Q: Which surface does this nanobody cover on its target, a bacterial muconolactone isomerase domain-containing protein?

The target sequence is: MQFVIFGKFNDKYAAMSPSEQKSGIEAEWAKSREYYSRGYLRAIWLFENDEGIMSLFDAESRDHMEMLLAGYPGMQQGFVTAEIRGIEPYSGFFPELAK

The starting nanobody is: EVQLLESGGGLVQPGGSLRLSCAASGRVDSNWDVAWFRQAPGKERELVSEISGDGDITYADSVKGRFTISRDNSKNTLYLQMNSLKPEDTAVYYCNAERYFNFRRLDYWGQGTLVTVSS

Predicted structure:
């Protein structure tokens, strides 16, 4: 199943010291590298104007996606806010196969 | 976007003093790590002094007691006061600003200002 994750640093992050913010980013990057190597994280983009990230995940279920997201240090420590949206393939490229 | 412009370099006799300035454009504030680096001909670029975003100041051993780093956030400017200059301080001096922000590492460098210490 595919999911889009919208993530952003929140007010708790903004109140962290510069060194804590650096360590927080590095920990998020390390978890993203792990999930990419395991085939869960497929793509990730930064929004322009510092509006956060959008990522594409493959997971077994919505419950599995929630568990993967909870594995991020920013989620565990509460300095990242995230939204999960389930997505389906676009039918407009091959409309006869969507039936 | 951040631009950094160094000034204040020049030719000075051993034992002399210079003050380098780095004017920052854009959003460099007290949360940024700001630093002076230098590169002598044929050598690797080396850290001279840094003010971290947490306010901690460090100096290379070769400049301790002679150089003083400071920043004026109201003018968005970084300074390096260089006293008791030696021929081995001859180098191009670079201003650097670094910030980990919003899933990014932001890292900006000036074009450098030449300091020559010669009798």
């Amino acid at each position: 199943m595919q999911f889009v994750i919208f993530g952003k640093f929140n007010d708790k992050y903004a109140a962290m010291s510069p060194s804590e913010q650096k360590s927080g980013i590095e920990a998020e990057w390390a978890k993203s590298r792990e999930y990419y190597s395991r085939g869960y994280l497929r793509a990730i983009w930064l929004f322009e104007n510092d509006e956060g990230i959008m990522s594409l995940f493959d997971a077994e279920s919505r419950d599995h996606m929630e568990m993967l997201l909870a594995g991020y240090p920013g989620m565990q420590q509460g300095f990242v806010t995230a939204e999960i949206r389930g997505i389906e393939p676009y039918s407009g490229f091959f409309p006869e196969l969507a039936k | 976007e951040v631009q950094l412009l160094e000034s204040g370099g020049g030719l000075v006799q051993p034992g002399g003093s210079l003050r380098l300035s780095c004017a920052a454009s854009g959003r460099v504030d007290s949360n940024w790590d700001v630093a002076w680096f230098r590169q002598a001909p044929g050598k690797e670029r080396e850290l001279v002094s840094e003010i971290s975003g947490d306010g901690d100041i460090t100096y290379a051993d070769s400049v301790k007691g002679r150089f003083t780093i400071s920043r004026d956030n109201s003018k968005n400017t970084l300074y390096l006061q260089m006293n008791s200059l030696k021929p081995e301080d001859t180098a191009v001096y670079y201003c650097n600003a670094e910030r980990y922000f919003n899933f990014r590492r932001l890292d900006y460098w000036g074009q450098g200002t030449l300091v020559t210490v010669s009798s």

A: It covers a helical stretch, roughly target P18 to W29, plus neighboring strands and the loop around target D50. CDR3 supplies most of the contacts. Both chains are numbered sequentially, without an antibody scheme. All structures and binding effects here are computed, and none has been checked by experiment.

Q: What does N102P do in CDR3?

A: It is predicted to diminish binding. Binder N102 rests against target D50 and hydrogen-bonds to its backbone, whereas the proline variant cannot be placed reliably. Proline may restrict the loop's shape.

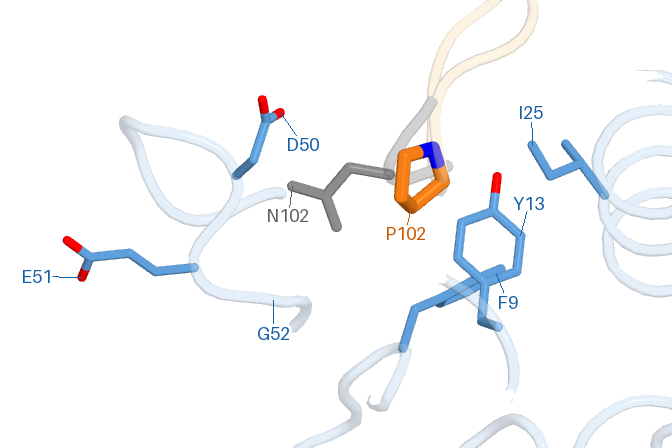
N102P near target F9, Y13 and D50, with the old side chain gray, the new one orange and target residues blue. Each close-up shows one of several predicted models, with close polar atoms joined by dashes; the description keeps to bonds found in a majority of the models.

Q: And D54H, in CDR2?

A: This variant is predicted to bind far worse. Binder D54 hydrogen-bonds to target S19, including its backbone. Histidine leaves the binding arrangement uncertain, perhaps because its ring cannot replace a compact carboxylate there.

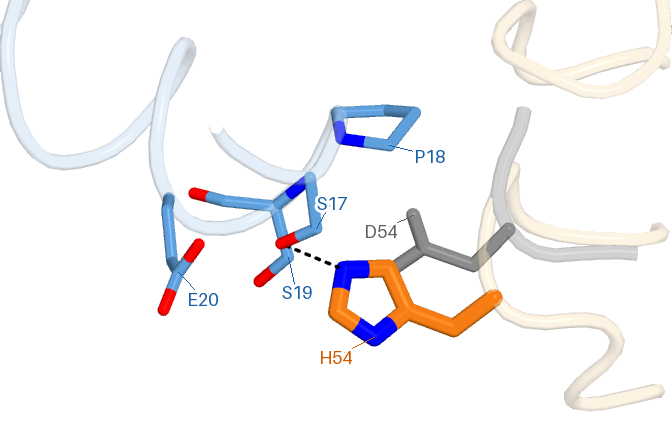
D54H beside target S17, P18 and S19.

Q: How does F103L fare?

A: It is predicted to be neutral. Binder F103 lies against target K8, F9 and I53. Leucine gives up K8 but reaches I25, E28 and L46, and the backbone hydrogen bond to target W29 persists. The exchange seems to balance out, and the parent sequence stays.

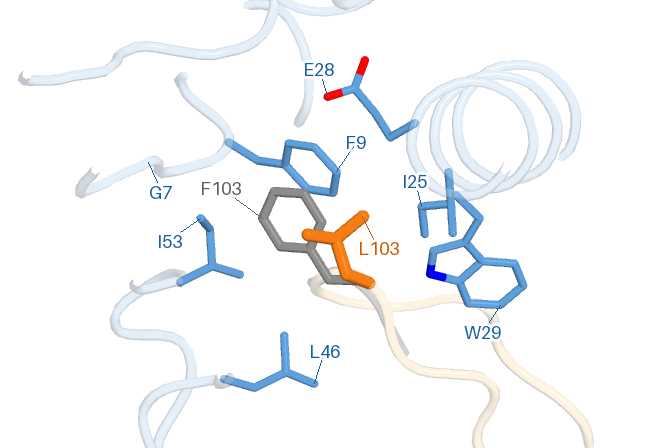
F103L among target F9, I25, L46 and I53.

Q: What about N102P together with R105Q?

A: The pair is predicted to be severely damaging. It replaces the binder residues touching target D50 and W29, and no dependable complex emerges. Proline alone does less harm, so losing the long arginine against W29 may add to the cost.

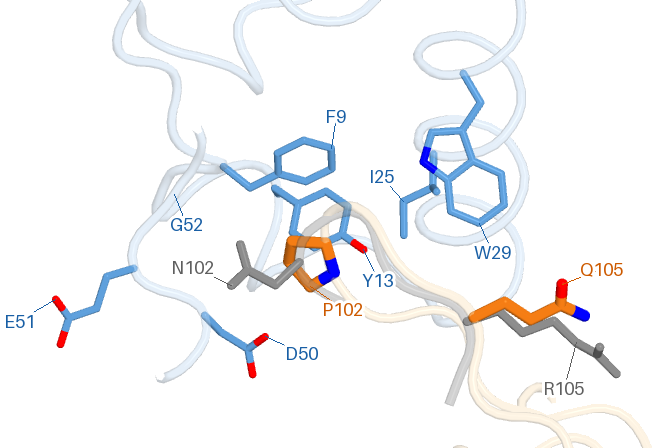
N102P and R105Q with target W29 and D50.

Q: And R27K in CDR1 with G53L in CDR2?

A: Together they are predicted to diminish binding sharply. Binder R27 has no lasting target contact, and G53 only grazes target P18. Leucine might crowd that spot, but the variant's placement is unresolved and neither substitution is isolated.

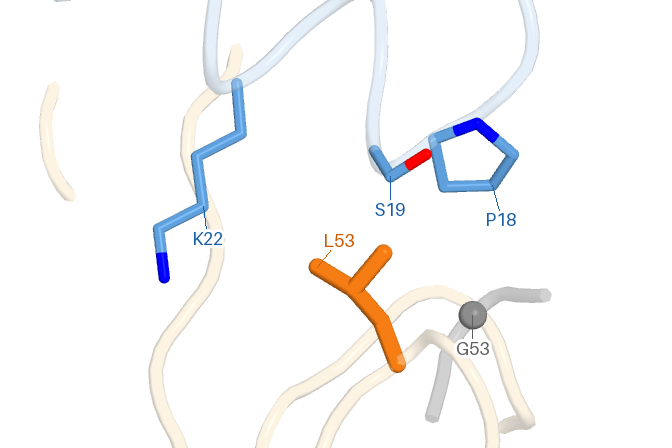
G53L near target P18, S19 and K22.

Q: What happens with N102R?

A: It is predicted to be deleterious. Arginine might seem a natural partner for target D50, which the asparagine touches, yet the model finds no convincing fit. A nearby opposite charge is apparently not enough.

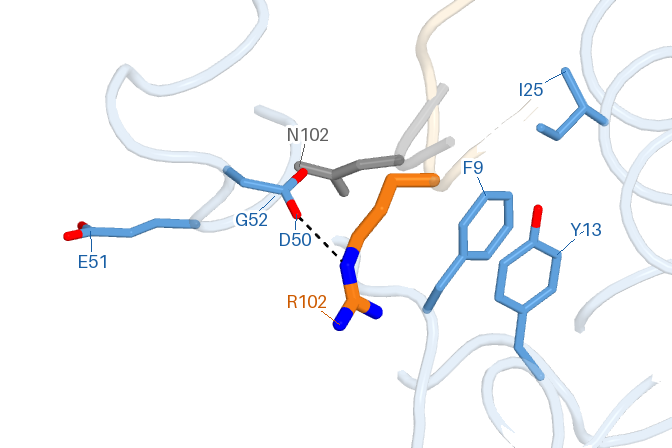
N102R near target Y13 and D50.

Q: How about Y100I, in CDR3?

A: It is predicted to boost binding and enters the parent sequence. Both side chains meet target K22, I25, E26 and W29, so the compact isoleucine may simply sit better against the helix. Its neighbors shift too: binder N102 gains a backbone hydrogen bond to target Y13, and F103 reaches L46. Meanwhile binder F101 leaves target D50, and the hydrogen bonds from N102 to D50's backbone and from F103 to W29 disappear.

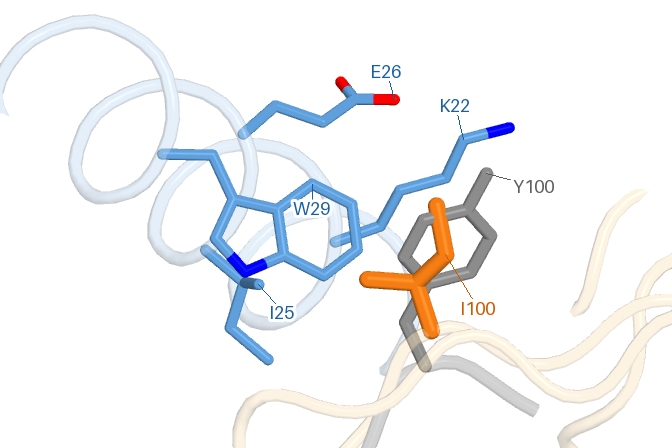
Y100I against target K22, I25, E26 and W29.

Q: What does F101W do on that background?

A: It is predicted to bind worse. Binder F101 now sits against target Y13 and Q21. Tryptophan keeps Y13 but trades Q21 for D50, suggesting that the larger ring settles in a less suitable orientation.

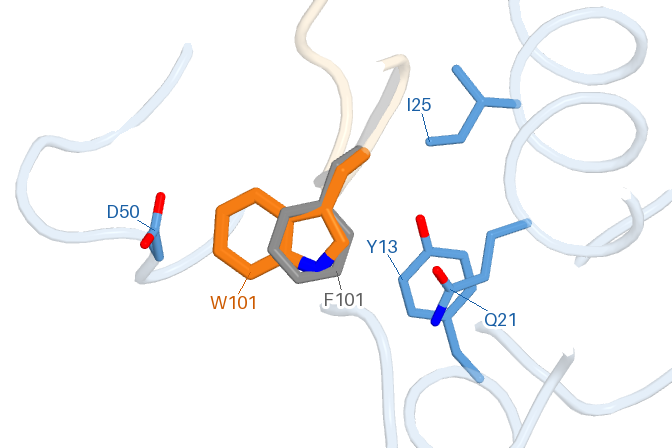
F101W near target Y13, Q21 and D50.

Q: And F101Y combined with F103W?

A: The combination is predicted to be advantageous, and both substitutions join the parent sequence. Binder Y101 keeps the contacts with target Y13 and Q21. W103 retains target F9, L46 and I53 while adding K8, G52 and V80. Fuller coverage of this largely nonpolar patch is a plausible cause, though the two contributions cannot be separated.

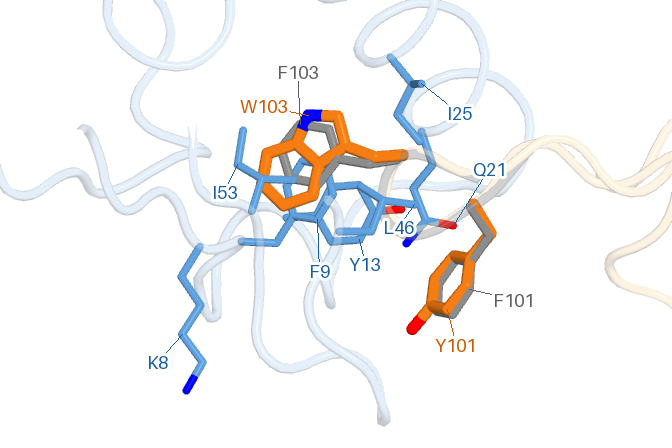
F101Y and F103W with target F9, Y13, Q21, L46 and I53.

Q: What about R104Q, further along CDR3?

A: It is predicted to be damaging. Binder R104 leans on target L46, hydrogen-bonds to the F47 backbone and forms a salt bridge with D50. The shorter, uncharged glutamine keeps only L46, which likely explains the cost. Binder D54 also loses a hydrogen bond to target S17.

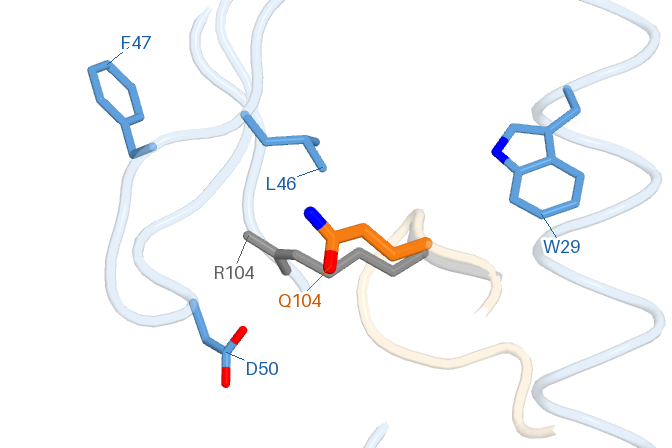
R104Q beside target L46, F47 and D50.

Q: How does N102M turn out?

A: It is predicted to bind better and is carried forward. In the parent sequence, N102 touches target F9 and hydrogen-bonds to D50. Methionine gives up that bond but still touches both residues, keeps its backbone hydrogen bond to target Y13 and now also nestles against Y13. A flexible, uncharged chain seems to suit these aromatic neighbors.

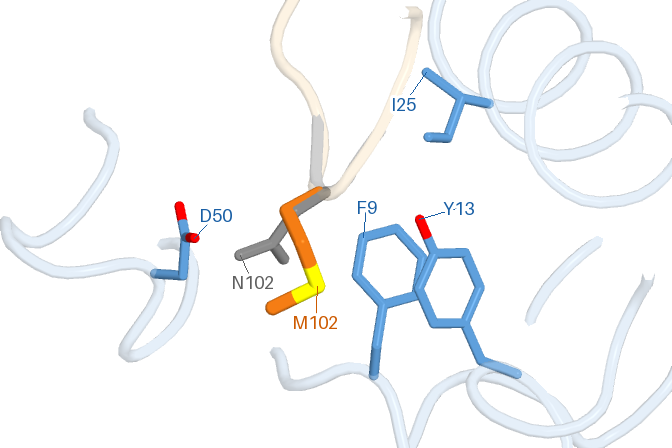
N102M among target F9, Y13 and D50.

Q: And N31H in CDR1 with G53Y?

A: This variant is predicted to bind much worse. Binder N31 rests on target P18, which G53 just brushes, and with both rings introduced the model cannot settle on a complex. Crowding near P18 is possible, but either substitution could be responsible.

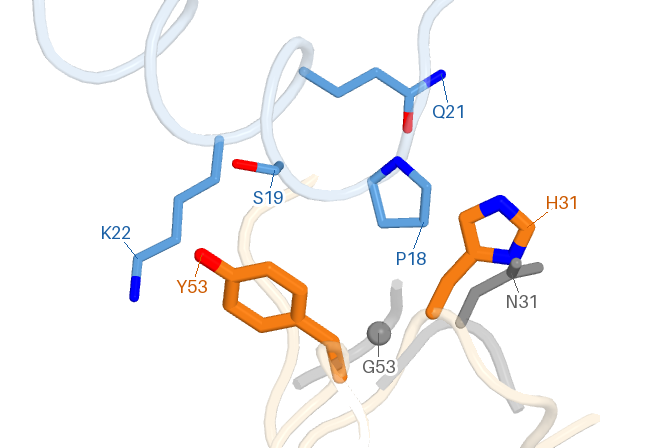
N31H and G53Y around target P18 and S19.

Q: What does D54Y do?

A: It is predicted to be strongly deleterious. Tyrosine still touches target S19 but loses the aspartate's hydrogen bonds to S17 and S19, and the salt bridge between binder E98 and target K22 goes as well. Taken with the histidine variant, this suggests that the start of the helix needs a small hydrogen-bond acceptor.

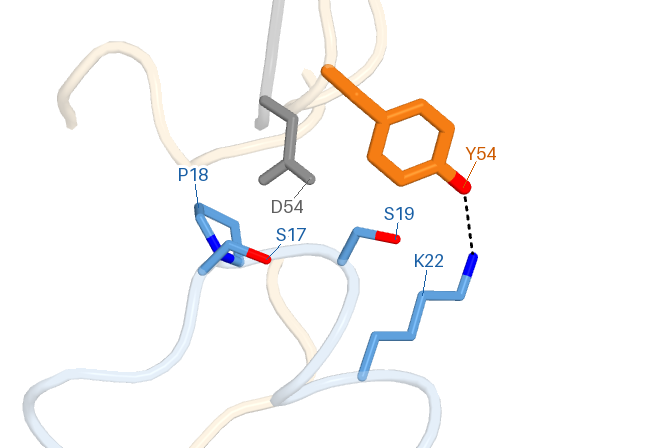
D54Y near target S17, S19 and K22.

Q: What about R99S, in CDR3?

A: It is predicted to diminish binding greatly. Binder R99 hydrogen-bonds to target Q21, while serine, probably too short, holds no stable target contact. A new contact between binder D54 and target P18 does not compensate.

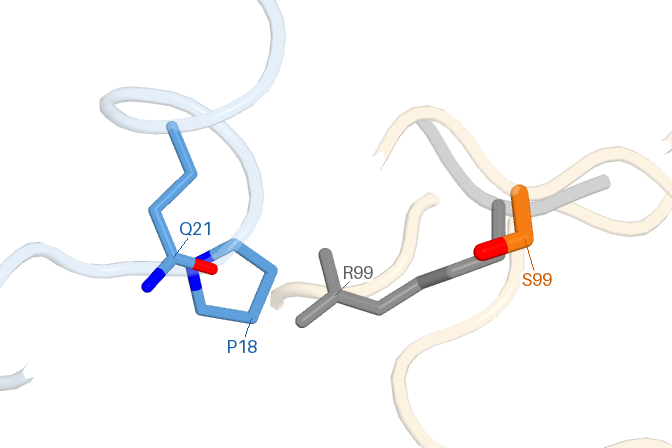
R99S near target P18 and Q21.

Q: And Y101F with W103F, restoring both phenylalanines?

A: The reversal is predicted to bind worse. Binder position 101 meets target Y13 and Q21 either way. At 103, phenylalanine picks up target E28 but loses G7, K8, G52 and V80. That hints at a role for tryptophan's larger surface, although the substitutions again come as a pair.

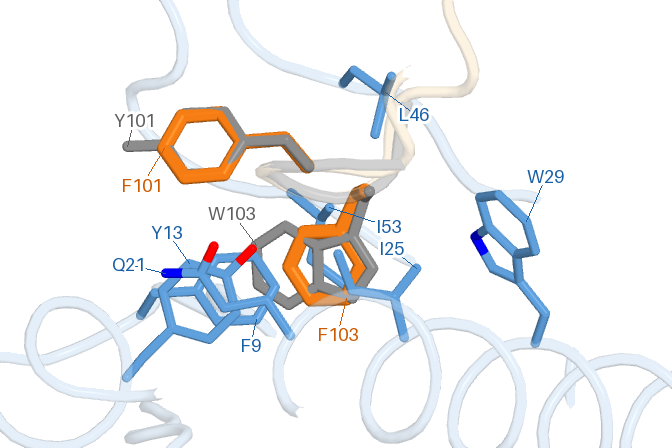
Y101F and W103F with target F9, Y13, Q21, L46 and I53.

Q: How does Y101G with M102P fare?

A: It is predicted to be highly damaging, with no trustworthy arrangement of the complex. The pair removes the binder side chains that meet target F9, Y13, Q21 and D50, and glycine next to proline may also reshape the loop.

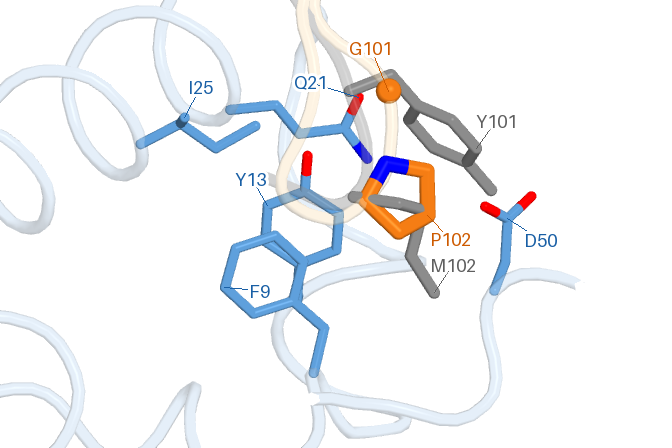
Y101G and M102P near target F9, Y13, Q21 and D50.

Q: Which design is best overall?

A: The one carrying Y100I, F101Y, N102M and F103W. It is predicted to bind far better than the starting nanobody, with moderate confidence in the modeled interface.

Its sequence is: EVQLLESGGGLVQPGGSLRLSCAASGRVDSNWDVAWFRQAPGKERELVSEISGDGDITYADSVKGRFTISRDNSKNTLYLQMNSLKPEDTAVYYCNAERIYMWRRLDYWGQGTLVTVSS

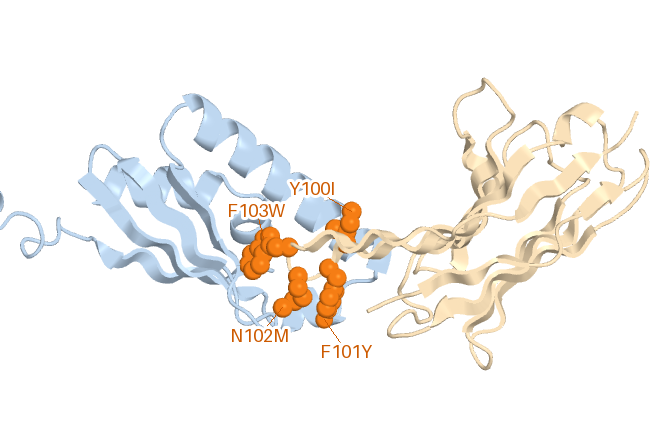
The final complex, with the target pale blue, the binder pale orange and side chains that differ from the start as orange spheres.

Q: What does this target want from a binder?

A: The predictions favor a largely hydrophobic CDR3 center: compact I100 against the target helix, a single aromatic ring at 101 against target Y13 and Q21, flexible M102 beside target F9 and Y13, and, alongside Y101, broad W103 over the target strands.

Around it they favor keeping the polar anchors: binder D54 at target S17 and S19, R99 at Q21, and R104 at F47 and D50. Binder D33 and E98 also form modeled salt bridges with target K22, though neither is varied.

They disfavor rings at binder position 54, shorter neutral residues at 99 or 104, tryptophan at 101, and proline or arginine at 102. Added bulk near target P18 also looks risky, though that evidence comes only from paired substitutions.